Student: The target is a phage tail protein from Betaproteobacteria, possibly just one domain of it: MSEPITLEKPIARGEQTIPAITLRKPDAGALRGIVLSDLLRMEAGAVADLLPRITEPPLLPHEVARMDAADLMACAVEISNFLLPRSLKPAG

The starting binder is a nanobody, numbered sequentially along its chain: DVQLQESGGGLVQAGGSLRLSCAASGSISDFYLMGWWRQAPGKEREFVARIFPAGPTELADSVKGRFTISIDSAENTLALQMNRLKPEDTAVYYCFAFTDSEYWGQGTQVTVSS

Backbone model:
């Protein structure tokens, strides 16, 4: 799991709001149908397709579609970090 | 293959500034990630800063507020601006790039005297 990402724009779900999410490291199943180089290039569509599969709490596709751009970027950075070789990961 | 060449290292007094540059042989716009690591004598190589293709940057806690990482697309170079240098910043600084593989420069010495 990633560190919690505090959302610039909390996600509304009825009367509840989701102020923060965590991401789990995707396995091969979670990556099905997604081009890995698109994730490494931070393509918004690829990131948006992956997020419902790896977020805690699980986000719905329409909730991801309305995420603040800065929040999507923070997720993209974490996803890239999951894909980096160990030698390039900070603090080991 | 990508070739990386660092420059800008040297000797500087504590509190001073240096700007490191890293020239790349391949187009930086094609890279997934670039950044800087450093290694002081007798220590393991440590992360300093990295920059992602969309522009986000991450810096090690020890250099936040003092160092800035940037890309100059026109010059096809990566830069590290180092301000308020401390003796503990003394190290060999290595440029890296991640593309189809990991590529590393030869390193440039930064020495900060008290």
């Amino acid at each position: 799991m990633s560190e919690p990402i505090t959302l610039e724009k909390p996600i509304a779900r009825g009367e509840q709001t989701i102020p923060a999410i965590t991401l789990r490291k995707p396995d091969a199943g979670a990556l099905r149908g997604i081009v890995l180089s698109d994730l490494l290039r931070m393509e918004a569509g690829a990131v948006a397709d992956l997020l419902p599969r790896i977020t805690e709490p699980p986000l719905l596709p329409h909730e991801v579609a309305r995420m603040d751009a800065a929040d999507l970027m923070a997720c993209a950075v974490e996803i890239s970090n999951f894909l980096l070789p160990r030698s390039l990961k900070p603090a080991g | 293959d990508v070739q990386l060449q660092e420059s800008g290292g040297g000797l500087v007094q504590a509190g001073g500034s240096l700007r490191l540059s890293c020239a790349a042989s391949g187009s930086i716009s094609d890279f997934y990630l670039m950044g800087w690591w450093r290694q002081a004598p007798g220590k393991e190589r440590e992360f300093v800063a990295r920059i992602f293709p969309a522009g986000p940057t991450e810096l090690a806690d020890s250099v936040k507020g003092r160092f800035t990482i940037s890309i100059d697309s026109a010059e096809n170079t990566l830069a590290l601006q180092m301000n308020r240098l401390k003796p503990e910043d003394t190290a060999v600084y290595y440029c890296f790039a991640f593309t189809d593989s990991e590529y590393w420069g030869q390193g440039t010495q930064v020495t900060v005297s008290s």

Where do they meet?

Tutor: On a largely helical, hydrophobic surface of the target, running from Leu40, Arg41 and Met42 past Met73, Val77 and Asn81 to Leu84, Pro85, Leu88 and Pro90. All three binder CDRs contribute, as do the framework's Trp37, Phe47 and Trp104. Every structure and outcome here is computed, and none is experimentally confirmed.

Student: Does binding get worse or better with R50V+F52Y+A54Y?

Tutor: Much worse, the prediction says. In the parent sequence, these CDR2 residues are well occupied: Arg50 hydrogen-bonds to target Asn81, Phe52 lies against Met42, Val77 and Ser80, and Ala54 meets Met42 and Met73. Valine cannot make that bond and the tyrosines may crowd the site, but the variant has no reliable placement to inspect.

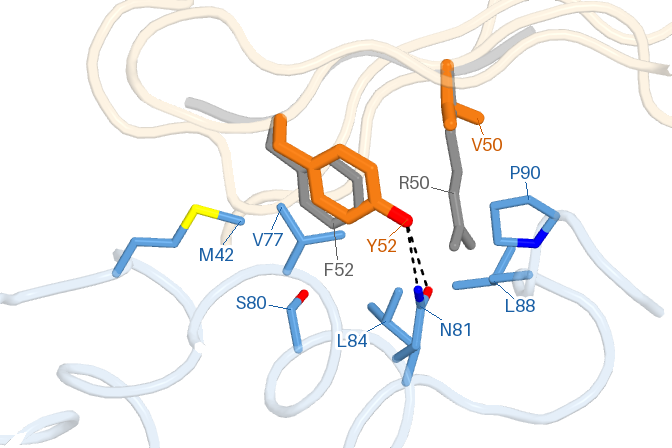
F52Y and R50V near target Met42, Val77, Asn81 and Pro90, with old side chains gray, new ones orange and target residues blue. Here and below, any dashes link polar atoms that lie close in one sampled model; the text counts only contacts that most of the models share.

Student: Were the binder to carry R50I+F98I, how would it fare?

Tutor: Likely far worse than the parent sequence, with no dependable binding mode. Arg50's hydrogen bond is again impossible, and CDR3 loses the Phe98 ring that covers target Leu84, Pro85 and Leu88. Either loss could matter.

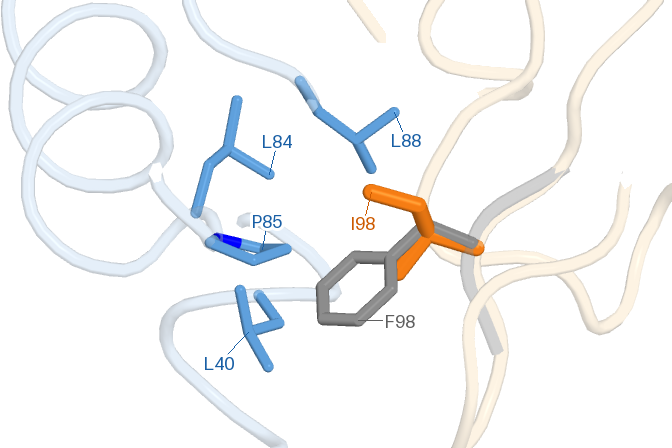
F98I, overlaid on the earlier pose, near target Leu84, Pro85 and Leu88.

Student: If I introduce L33I+F98E, does binding go down?

Tutor: Yes, it is predicted to drop, and the docking is uncertain. Leu33 in CDR1 touches target Leu84. Isoleucine is a mild substitute, so I suspect Glu98, which brings charge to a hydrophobic patch.

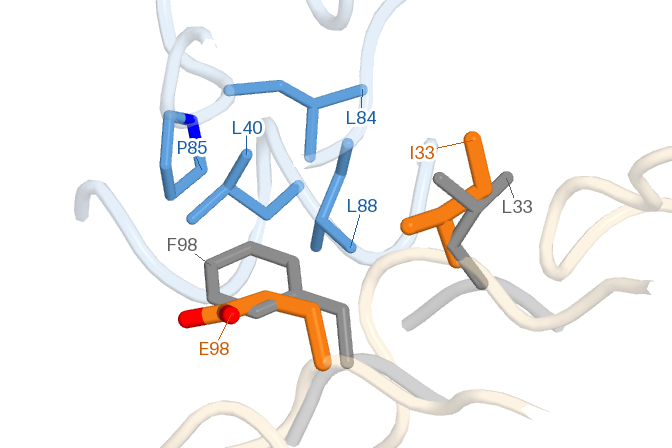
F98E and L33I beside target Leu84, Pro85 and Leu88.

Student: Is D30Q+Y32N worse or better?

Tutor: Worse, most likely. In CDR1, Asp30 only grazes target Arg41, while Tyr32 rests against Leu40 and Arg41. No trustworthy complex emerges, perhaps because asparagine cannot replace that broad ring.

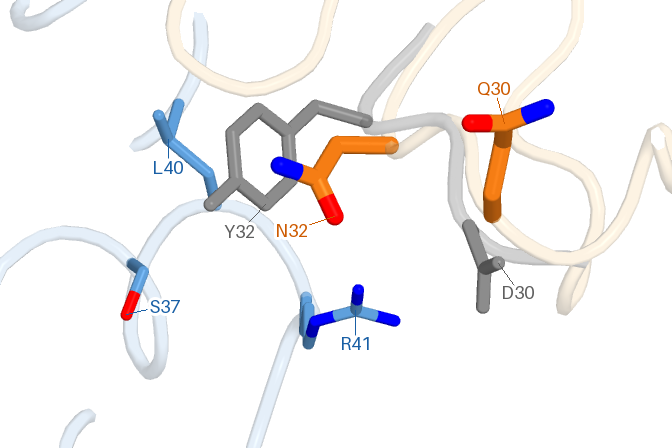
Y32N and D30Q near target Ser37, Leu40 and Arg41.

Student: How would D30Y+Y32D fare?

Tutor: Likely far worse, again without a clear placement. Aspartate might seem a good partner for target Arg41, but position 32 apparently needs surface more than charge, and a tyrosine at 30 does not compensate.

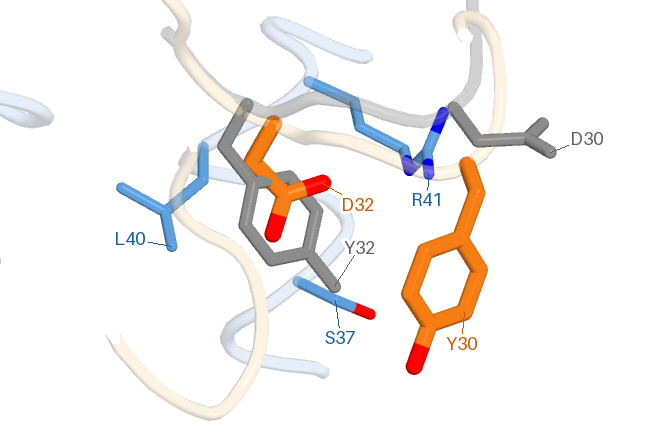
Y32D and D30Y near target Ser37, Leu40 and Arg41.

Student: Does binding go down with L33V+P56V+F98Y?

Tutor: No, predicted binding goes up, and this becomes the parent sequence. Each residue keeps its target partners: Val33 has Leu84, Val56 in CDR2 has Met73 and Val77, and Tyr98 has Leu84, Pro85 and Leu88. Binder Ala54 loses Met42. The hydrophobic fit survives, but the contacts don't explain the gain.

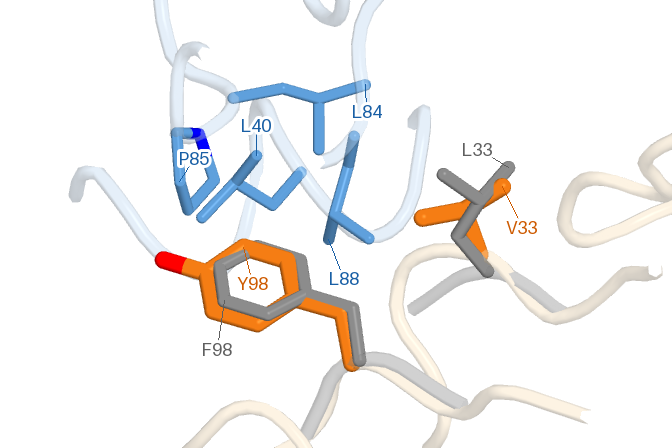
F98Y and L33V beside target Leu84, Pro85 and Leu88.

Student: Is P53A+F96Y worse or better?

Tutor: Better, most likely, and both mutations carry forward. In CDR3, Tyr96 contacts target Leu88 as phenylalanine did. In CDR2, Ala53 only brushes Arg41, which proline pressed against. Binder Ala54 regains Met42, while Val33 leaves Leu84. Removing proline may let the loop settle differently.

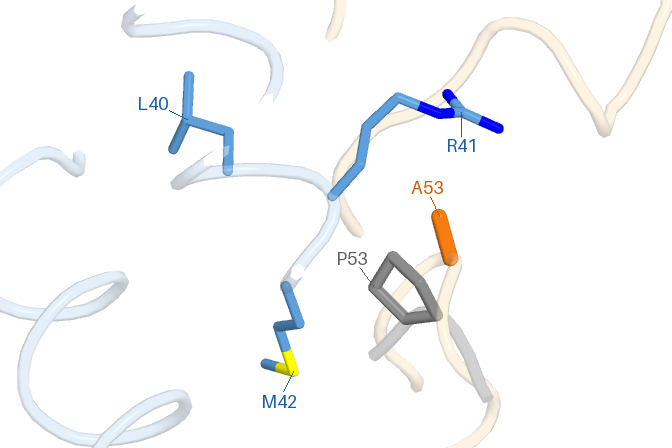
P53A near target Leu40, Arg41 and Met42.

Student: How would the binder fare with S29D+F52E?

Tutor: Likely far worse, with no convincing complex. Ser29 in CDR1 hardly reaches target Arg41, but Phe52 sits against Met42 and Ser80. Burying a carboxylate in place of that ring is probably costly.

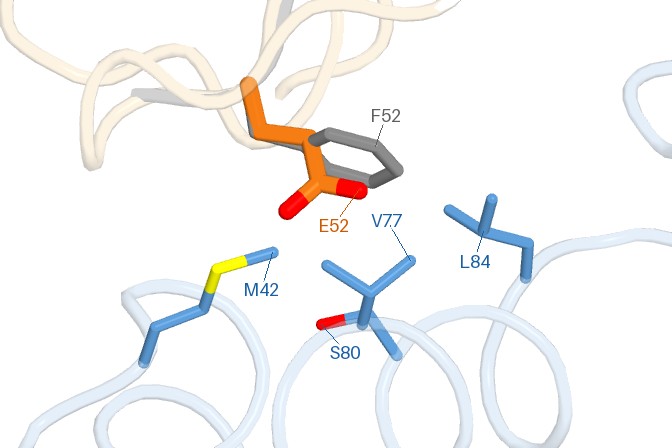
F52E, overlaid on the earlier pose, near target Met42, Ser80 and Leu84.

Student: If I introduce F31L+Y32R+R50K, does binding drop?

Tutor: Yes, sharply in the prediction, and the placement is unreliable. Phe31 is marginal, but Tyr32 now spans target Ser37, Leu40 and Arg41, where another arginine could be repelled. Lys50 keeps the charge yet may miss arginine's hydrogen bond to Asn81.

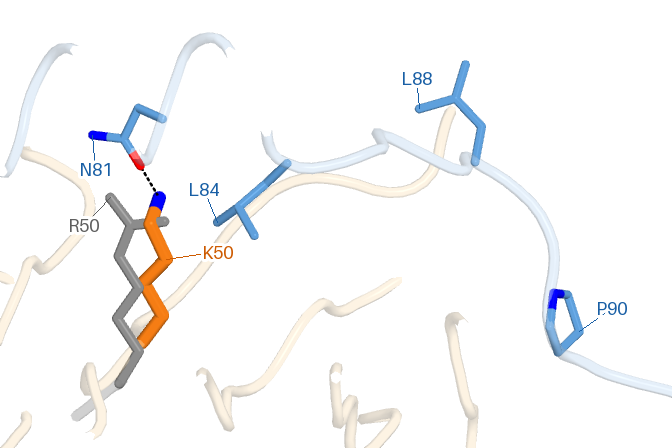
R50K near target Asn81, Leu88 and Pro90.

Student: Is R50H+Y96F worse or better?

Tutor: Worse, most likely. His50 keeps target Pro90 but trades the Asn81 hydrogen bond for one to Leu88's backbone, while binder Glu58 picks up Asn81. Phe96 still touches Leu88. The new bonds may be poorer substitutes, though undoing F96Y could also contribute.

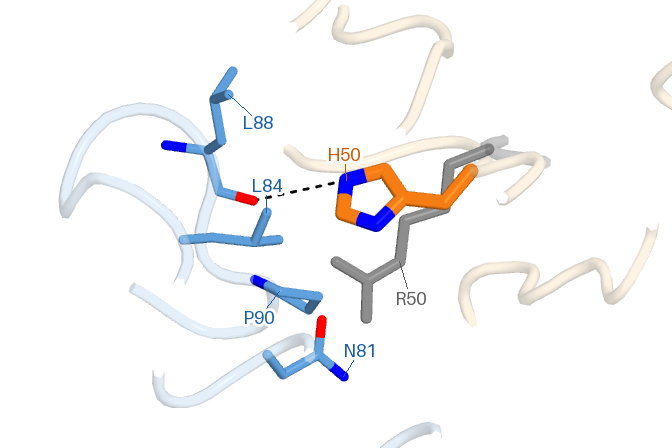
R50H near target Asn81, Leu88 and Pro90.

Student: How would D30R+E58T fare?

Tutor: Likely better than the parent sequence, which it replaces. Arg30 hydrogen-bonds to target Arg41 through its own backbone, so the bond needn't depend on arginine. Thr58 in CDR2 makes no lasting contact, but removes a negative charge that started out near target Glu78, possibly easing repulsion. Binder Phe52 also gains Leu84.

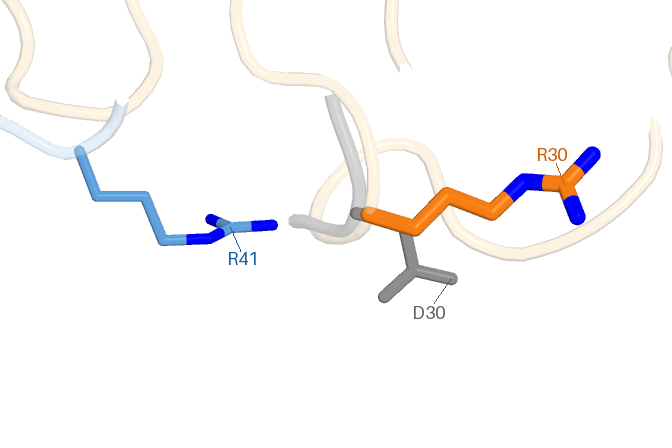
D30R beside target Arg41.

Student: Does binding go down with Y32M+E102F?

Tutor: Yes, a steep drop is predicted, with no settled binding mode. Methionine is hydrophobic but lacks Tyr32's flat ring. In CDR3, Glu102 contacts target Pro85 and Leu88 and hydrogen-bonds to Ser87, a bond phenylalanine's side chain cannot make. The effects can't be separated.

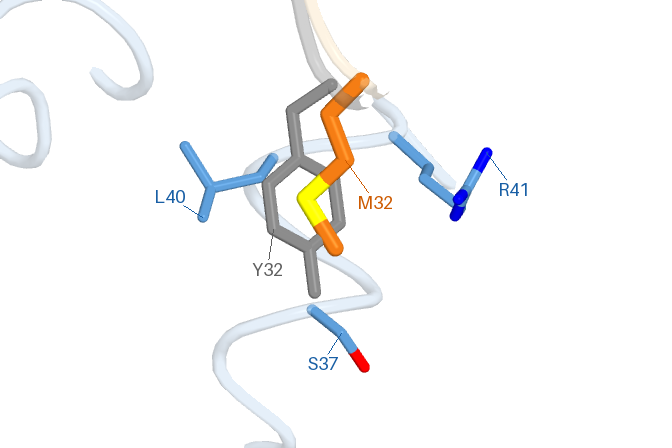
Y32M, overlaid on the earlier pose, near target Ser37, Leu40 and Arg41.

Student: Is R30D+F52L worse or better?

Tutor: Much worse, most likely, and the docking is uncertain. Earlier parent sequences tolerate Asp30, so I mainly suspect Leu52, which may not span target Met42, Ser80 and Leu84 as phenylalanine does.

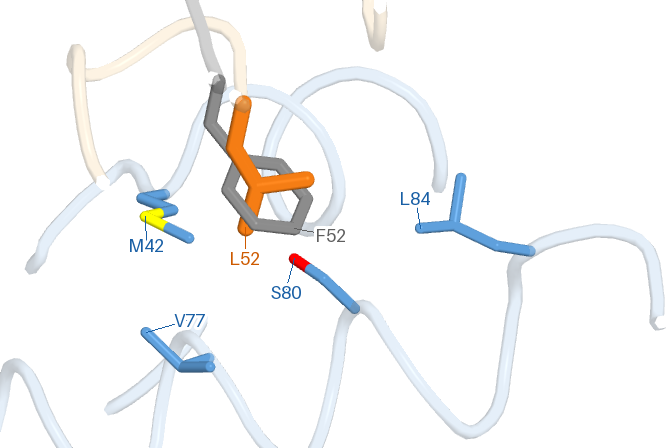
F52L near target Met42, Ser80 and Leu84.

Student: How would F52L+Y96V fare?

Tutor: Likely far worse. Leu52 keeps only target Met42, and Val96 scarcely reaches Leu88. Binder Trp37, Val56 and Glu102 lose Lys89, Met73 and Pro85 respectively, although Arg50 gains a bond to Leu88's backbone. Shrinking both rings seems to loosen the whole interface.

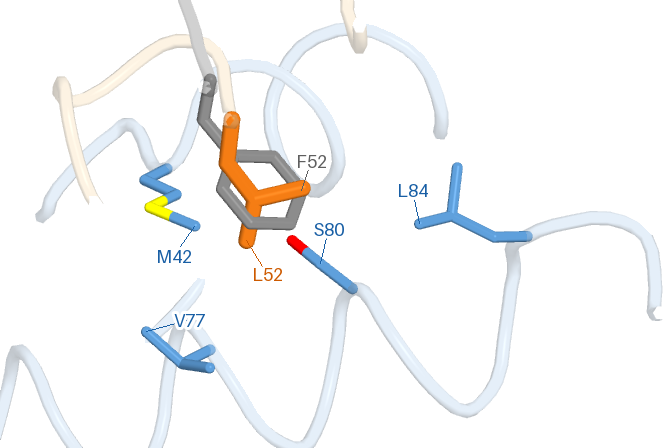
F52L near target Met42, Val77, Ser80 and Leu84.

Student: If I introduce V56P+E102I, does binding go down?

Tutor: No, it is expected to rise, giving a new parent sequence. The restored Pro56 adds target Met42 to Met73 and Val77. Ile102 gives up the Ser87 hydrogen bond but keeps Pro85 and Leu88, nonpolar neighbours that plausibly suit it. Neither mutation can take sole credit.

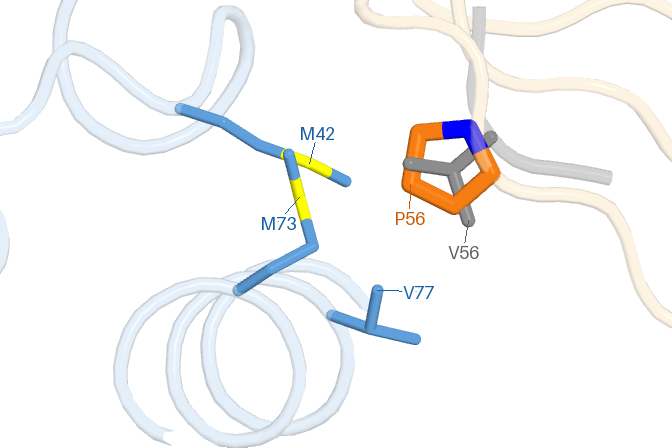
V56P near target Met42, Met73 and Val77.

Student: Is S29T+Y96R+Y98F worse or better?

Tutor: Much worse, most likely, with no credible placement. Threonine might disturb the backbone hydrogen bond Ser29 now makes to target Arg41. Phe98 fits in the starting design, so the likelier cause is Arg96, a charge against target Leu88.

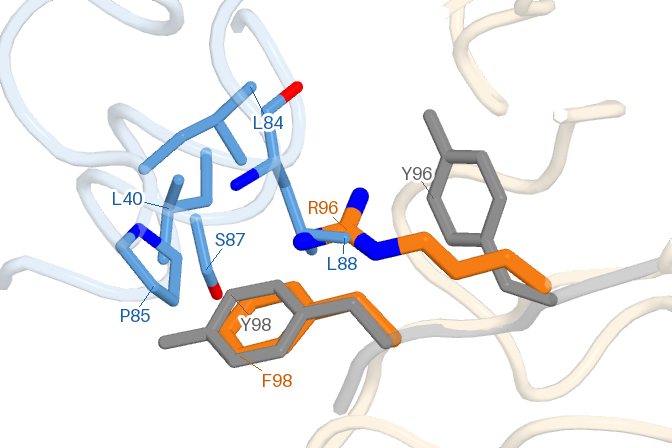
Y98F and Y96R, overlaid on the earlier pose, near target Leu84, Pro85 and Leu88.

Student: How would Y32D+F52V+A54W fare?

Tutor: Likely far worse, without a dependable complex. It removes the rings lying against target Leu40 and Met42, and puts bulky tryptophan where small Ala54 meets Met42. Any of these could disrupt the fit.

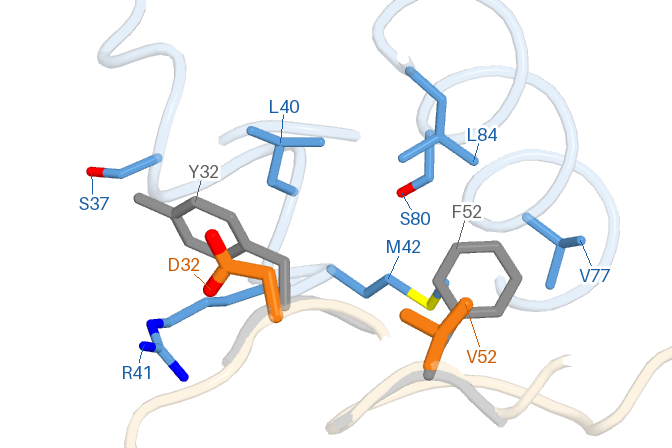
F52V and Y32D, overlaid on the earlier pose, near target Leu40, Arg41, Met42 and Leu84.

Student: Which design comes out best overall?

Tutor: The one carrying D30R+L33V+P53A+E58T+F96Y+F98Y+E102I, predicted to bind far better than the start, with a confidently modelled interface: DVQLQESGGGLVQAGGSLRLSCAASGSISRFYVMGWWRQAPGKEREFVARIFAAGPTTLADSVKGRFTISIDSAENTLALQMNRLKPEDTAVYYCYAYTDSIYWGQGTQVTVSS

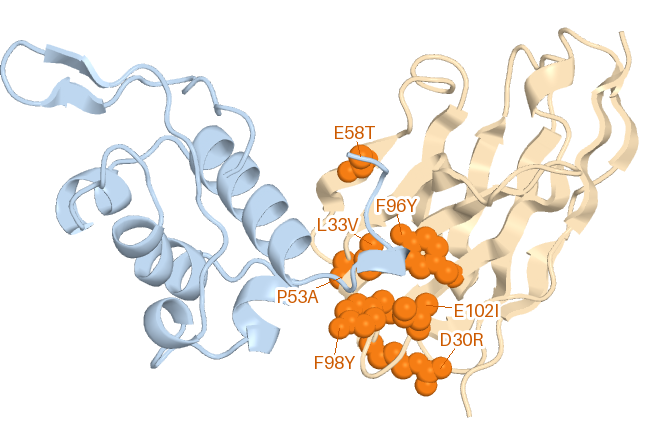
The final complex, with the target pale blue, the binder pale orange and side chains that differ from the start as orange spheres.

Student: So what does this target want from a binder?

Tutor: The predictions favor broad aromatic and hydrophobic coverage with a few hydrogen bonds. Binder Tyr32 covers target Leu40 and Arg41, Phe52 covers Met42, Ser80 and Leu84, and small Ala54 and Pro56 fit beside Met42. Tyr96, Tyr98, Ile102 and the framework tryptophans surround target Leu88. Arg50 bonds to Asn81, and the backbone at 29 and 30 bonds to Arg41.

They disfavor replacing Arg50, Tyr32 or Phe52, and putting charged or smaller side chains at 96 or 98. Since the mutations always come in groups, these preferences are inferred from recurring patterns.